Designing a nanobody against RsfS

A binder to this site on the bacterial ribosomal silencing factor RsfS has to cover greasy side chains while satisfying the backbone groups and charges among them, since burying a polar group without a partner costs energy. All structures and outcomes here are computed predictions, with no affinity measurements behind them.

Target sequence: MGPSESPGGKVVIDLDSLEKVRIIASTVRDKKAKDVTVLELKEISIITDYFVVCSGESTTQVRAIVDHIEERLRSQGFRPAGVEGYRNSQWILMDFGDVIVHVFEDETRKFYTIEKLWLDAPRIEI

Starting nanobody: QVQLQESGGGLVQAGGSLRLSCAASGNTDGVYSMGWYRQAPGKEREFVAAIELLGITKYADSVKGRFTISRDNAKNTVYLQMNSLKPEDTAVYYCASNRNKYWGQGTQVTVSS

Structure prediction before any mutation:
Amino acid sequence: MGPSESPGGKVVIDLDSLEKVRIIASTVRDKKAKDVTVLELKEISIITDYFVVCSGESTTQVRAIVDHIEERLRSQGFRPAGVEGYRNSQWILMDFGDVIVHVFEDETRKFYTIEKLWLDAPRIEI
Amino acid sequence: QVQLQESGGGLVQAGGSLRLSCAASGNTDGVYSMGWYRQAPGKEREFVAAIELLGITKYADSVKGRFTISRDNAKNTVYLQMNSLKPEDTAVYYCASNRNKYWGQGTQVTVSS
């Protein structure tokens, strides 16, 4: 994925990544996910460009959120490289390569304090 | 500023193992991502493996199943366990941090047949 430049002078980079983030954020909100936060990691992570972090009030809601993300993104041609934690559903990680999604049950999110670990990552309003 | 110091390189026979370490020092509160690259003579530097704060890892295809990256967050240190080494693994191995903002000086790994 190299840089590109439009005739209007704007640089168009990572549209597929940010588009994926927008779809995911919309999807989790449709399932009433709480505290949806997008972290931009493009300047600090070797592994990925974005985290999308959200919460469900129960493990049942967490699974429902994850199932809906998988359905919605599959319909758009995106498949996760991996999904971890689905069985227990206290913290499910979905790896889409340039975007990693974290869906937490509420209390588990408070324990891991993921936003504190990435204090320097810009937050994106979507 | 963050300083990265590699150690553990050396000469090893094909099929052998070696463990590299990379210690981060300085203002390490912002070190989120650490990893390894390598460069053989006359070749471009290539990605080997990386690890994030919560243990999320990524590996180059050429080393999957043979190399394992791990980190000790309390010591700000990352390790690369290299097993089943091959002559083509011969390179200078560089530690990197935060989308390659910080680099170590490199440690030589030589795998003889």

Numbering runs sequentially along each chain, not by an antibody scheme. Residues belong to the binder unless called the target's. Each variant is built from and compared with the reference, the best design so far.

Problem. L54 in CDR2 touches target W91, I114, L117 and W118, and I56 touches target L93. R99 in CDR3 lies along target K42 to S45, hydrogen-bonds to the target backbone and forms a salt bridge with target D49. What do L54R, I56L and R99K do together?

Solution. Predicted affinity is lower. L56 adds target I47 and I100, but R54 retains only target W91, and K99 loses the salt bridge. Charge in a greasy patch may hurt, though no single edit can be blamed.

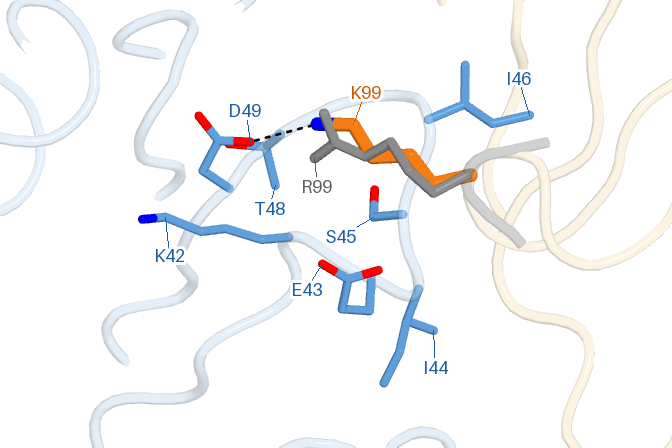
R99K near target K42 to I46 and D49, with the old side chain gray, the new one orange and the target blue. Throughout, dashed lines are the polar contacts of just the one model drawn; the text goes by what most predictions agree on, which may be fewer bonds.

Problem. S33 in CDR1 sits against target S45 and I46, hydrogen-bonding to the latter's backbone. How does S33M fare?

Solution. It is predicted to be severely damaging, and no reliable complex emerges. Methionine lacks the hydroxyl and probably crowds the target loop.

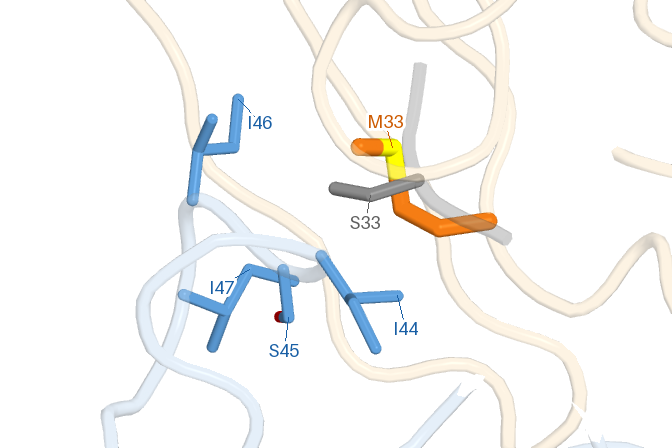
S33M beside target I44 to I47.

Problem. E52 in CDR2 hydrogen-bonds to target S45 and the backbone of target I47. What follows from E52W?

Solution. Predicted affinity is far lower, and the binder's placement becomes uncertain. The large indole probably cannot fit this close to the loop.

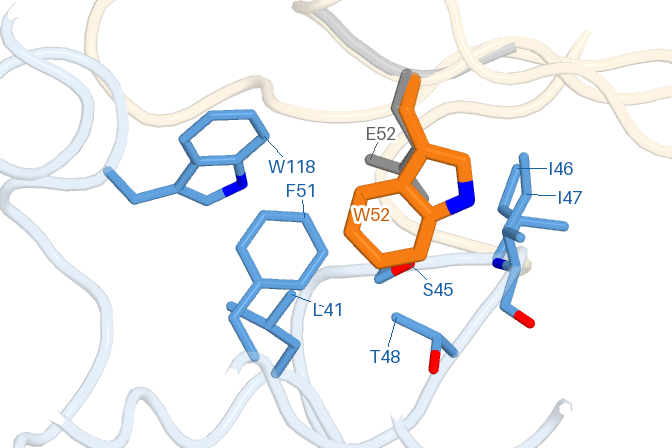
E52W overlaid on the earlier pose, near target S45, I47 and W118.

Problem. R99 pairs with target D49 and hydrogen-bonds to the backbone of target K42, S45 and T48. What is the effect of R99E?

Solution. The variant is far inferior by the score and has no dependable binding geometry. A carboxylate would likely be repelled by target D49 and the backbone carbonyls.

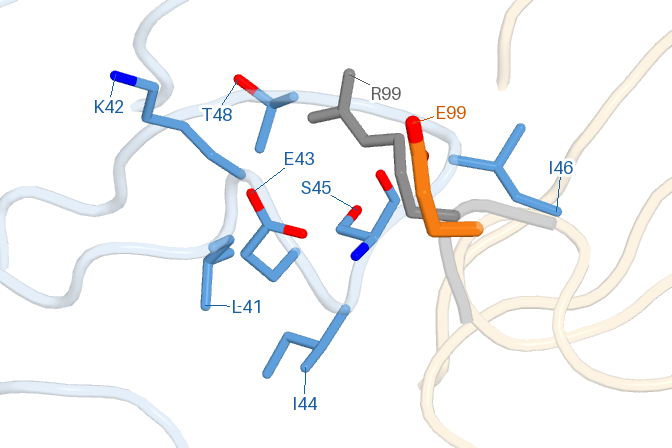
R99E near target L41 to I46 and T48.

Problem. What if R99N puts a short, neutral amide in that same network?

Solution. The edit is predicted to be tolerated, with no real gain, so R99 stays. N99 keeps just a hydrogen bond to the backbone of target K42. The salt bridge thus appears dispensable, perhaps because it barely repays the cost of stripping water from the charges.

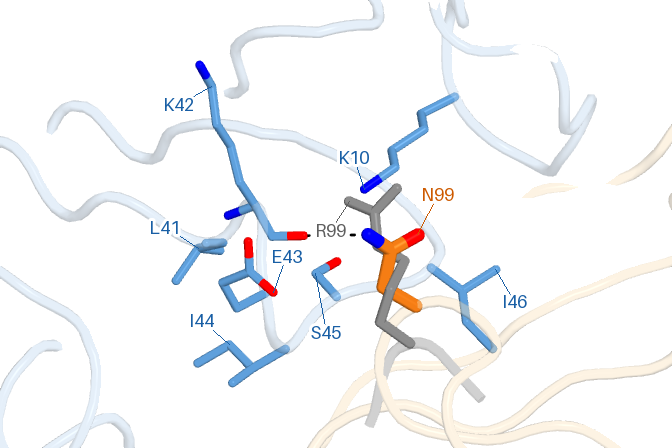
R99N near target L41 to I46.

Problem. L54 meets target W91, I114, L117 and W118. How does its isomer fare in L54I?

Solution. The edit is predicted to be advantageous, and this variant becomes the reference. I54 touches only target W91 and W118, but I56 gains target F51 and S33 gains a hydrogen bond to the backbone of target I44. Branching nearer the backbone may help neighbouring residues settle.

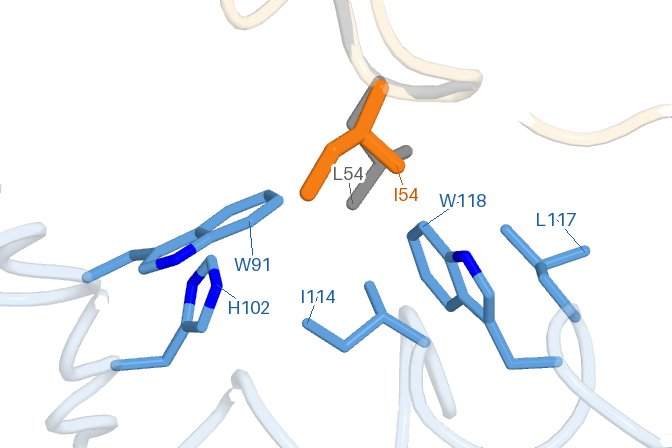
L54I among target W91, I114, L117 and W118.

Problem. I51 in CDR2 only grazes target I47. Does I51R matter?

Solution. Predicted affinity is lower. R51 remains peripheral, while Y32 and I56 gain contacts and S33 loses its bond to target I44. A long, charged side chain may disturb the base of CDR2.

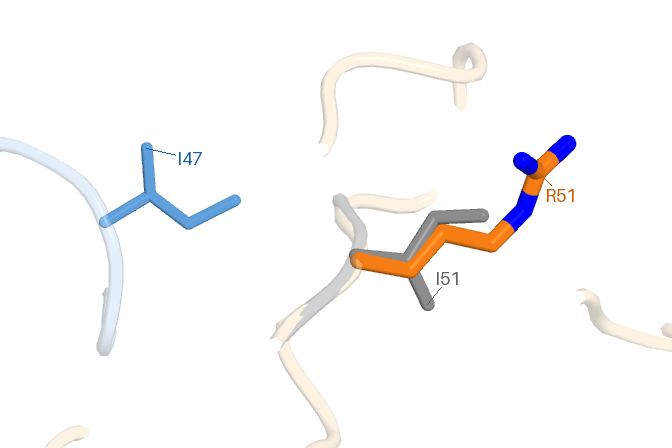
R51 from the I51R edit, beside target I47.

Problem. What does I51T do at the same marginal contact?

Solution. Predicted affinity is essentially unchanged, and I51 stays. The contacts are also unchanged, plausibly because threonine preserves isoleucine's branched shape.

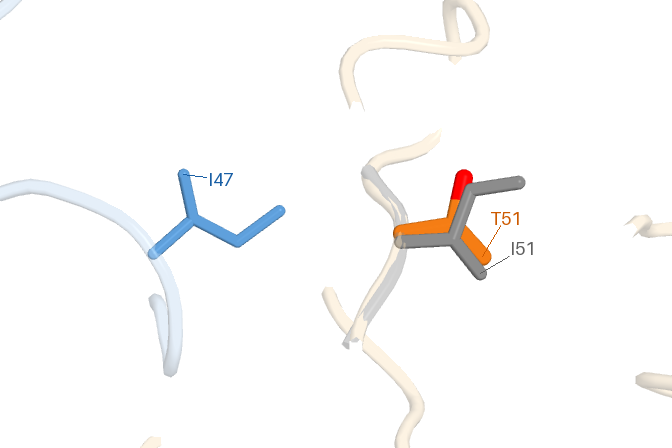
I51T beside target I47.

Problem. R99 still runs along target K42 to S45 and reaches target D49. How does R99Y compare?

Solution. It is predicted to be highly damaging, leaving no trustworthy docked structure. Since asparagine is accepted, the rigid ring is a likelier culprit than the lost charge.

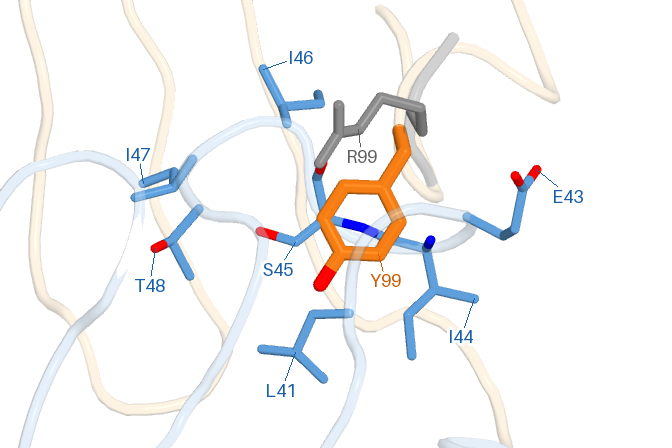
R99Y overlaid on the earlier pose, near target E43 to T48.

Problem. I54 rests against target W91 and W118. What happens with I54F?

Solution. Predicted affinity is much lower. F54 touches target W91, I114 and L117 but loses target W118, and S33 loses its bond to target I44. The ring may be too bulky for the patch, despite reaching more residues.

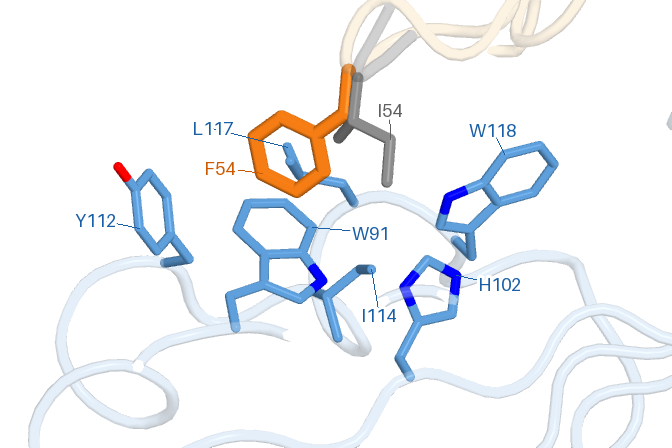
I54F among target W91, I114, L117 and W118.

Problem. And what of I54P, next to the same two target tryptophans?

Solution. It is predicted to be tolerated but no better, so I54 remains. P54 touches target W91 and I114. L53 gains a hydrogen bond to target W118, while K58 loses a salt bridge with target D95. A compact nonpolar residue seems sufficient here.

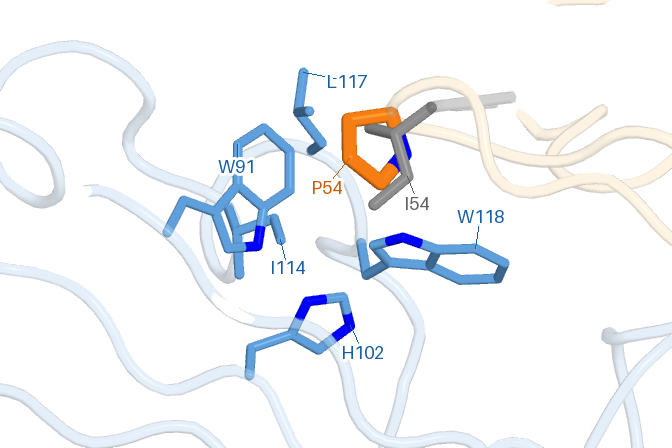
I54P near target W91, I114 and W118.

Problem. A50 in CDR2 lies against target I46 and I47. What does A50L bring?

Solution. The variant is far inferior by the score, with no convincing complex. The target isoleucines probably fill the space above alanine's methyl already.

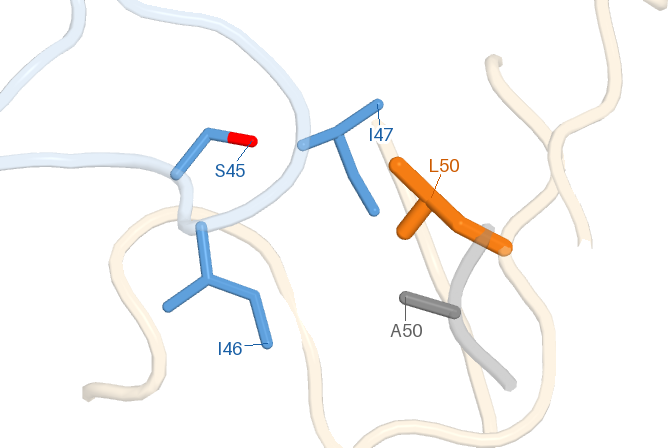
A50L beside target S45, I46 and I47.

Problem. A96 in CDR3 has only a glancing contact with target I46. How does A96R fare?

Solution. Predicted affinity falls steeply. R96 stays at the margin and N98 gains a hydrogen bond, but R99 loses target K42 and S33 loses its bond to target I44. Arginine may distort CDR3 from its base.

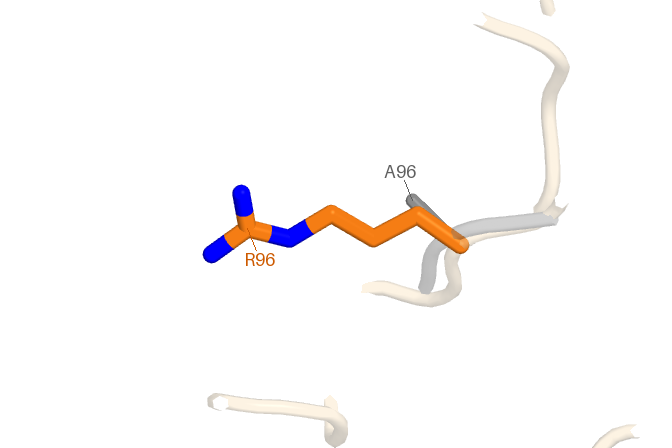
A96R, with no target residue near enough to draw.

Problem. S97 likewise just brushes target I46. What comes of S97L?

Solution. Predicted affinity is higher, and L97 enters the reference. It makes no lasting target contact, but R99 gains a backbone-to-backbone hydrogen bond with target I44 as S33 loses its bond there. The benefit may be indirect, through the shape of CDR3.

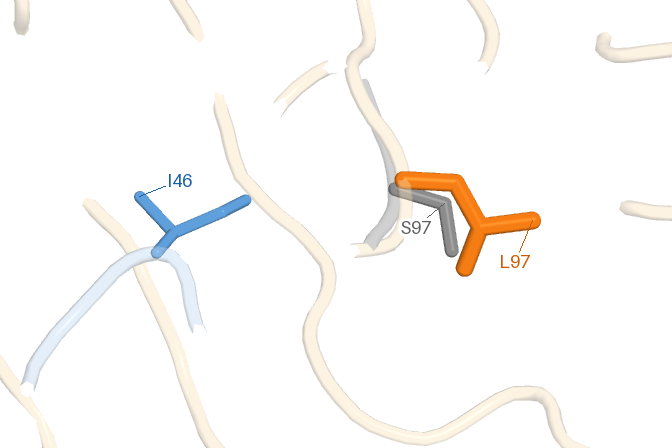
S97L near target I46.

Problem. E52 hydrogen-bonds to target S45 and touches target I47, L53 contacts target L117 and W118, and L97 has no persistent partner. What do E52D, L53I and L97V do together?

Solution. The variant is superior by the score, and all three edits carry forward. D52 gives up the hydrogen bond and touches target I47 and W118, I53 keeps only target W118, and V97 remains out of contact. S33 regains its bond to target I44, R99 loses that residue, and I54 trades target W118 for I114. More compact side chains may fit better, but their contributions cannot be separated.

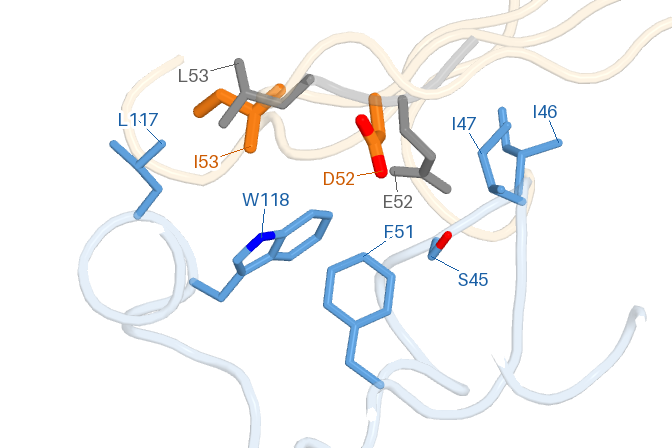
E52D and L53I near target S45, I47, L117 and W118.

Problem. Y32 in CDR1 touches target I44, W118 and D120, hydrogen-bonding to both the side chain and backbone of the aspartate. What does Y32W change?

Solution. Predicted affinity is far lower. W32 keeps target I44 and W118 but loses all contact with target D120, which suggests that tyrosine's hydroxyl matters.

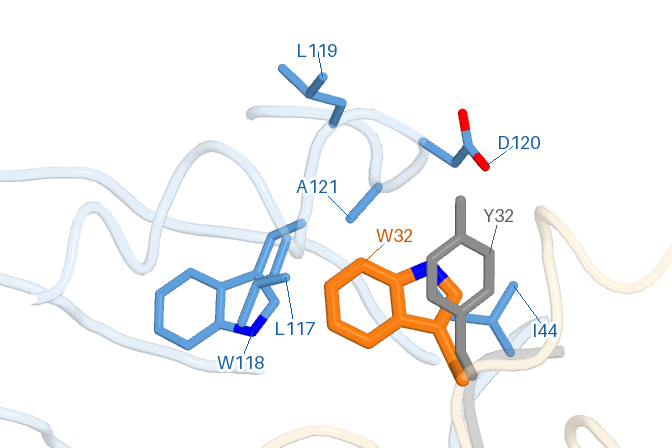
Y32W near target I44, W118 and D120.

Problem. K58 lies against target I47 and pairs with target D95. How does K58D fare?

Solution. It is predicted to be very damaging, and the binding mode is no longer well defined. Two carboxylates would likely repel where opposite charges had attracted.

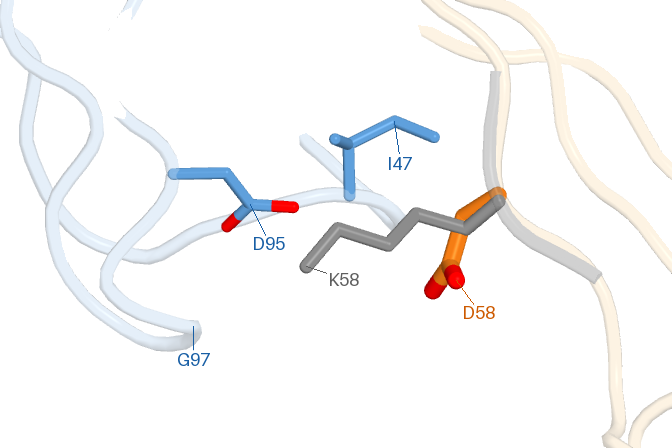
K58D overlaid on the earlier pose, near target I47, D95 and G97.

Problem. D29 in CDR1 makes no consistent target contact. What is the effect of D29S?

Solution. The edit is predicted to be neutral, and D29 stays. Serine also makes no lasting contact, as fits a position outside the interface.

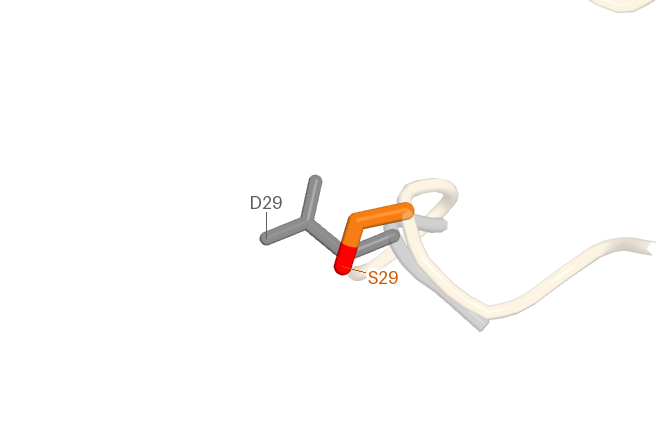
D29S, with no target residue close enough to show.

The best design differs from the start by E52D, L53I, L54I and S97V. It is far superior by the score, and its interface is predicted with confidence.

Final nanobody: QVQLQESGGGLVQAGGSLRLSCAASGNTDGVYSMGWYRQAPGKEREFVAAIDIIGITKYADSVKGRFTISRDNAKNTVYLQMNSLKPEDTAVYYCAVNRNKYWGQGTQVTVSS

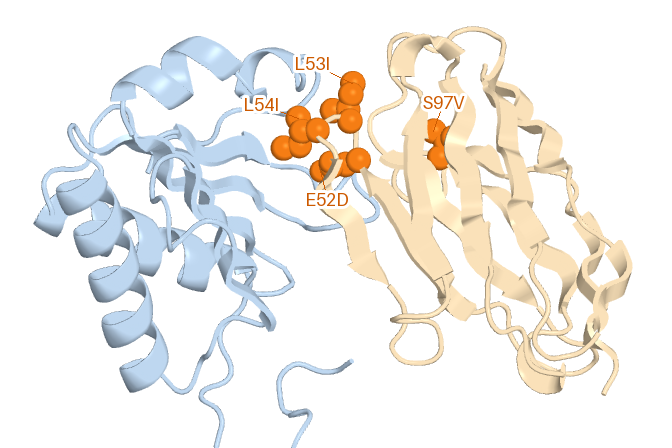
The final complex, with the target pale blue, the binder pale orange and the changed side chains as orange spheres.

The predictions favor a close fit around the target loop from K42 to D49. That means small residues at binder positions 33 and 50, with serine hydrogen-bonding to the loop's backbone and alanine, alongside F47, meeting target I46. Position 52 suits a modest acidic residue. Compact aliphatic residues at 53, 54 and 56 cover target W118, I114, F51, L93 and I100.

They also favor tyrosine at 32 for target D120, lysine at 58 for target D95, and a hydrogen-bond donor such as arginine or asparagine at 99. Leucine or valine at 97 appears useful without direct contact. They disfavor added bulk at 33 and 50, tryptophan at 32, aromatic rings at 52, 54 and 99, acids at 58 and 99, and arginine at 51 and 96.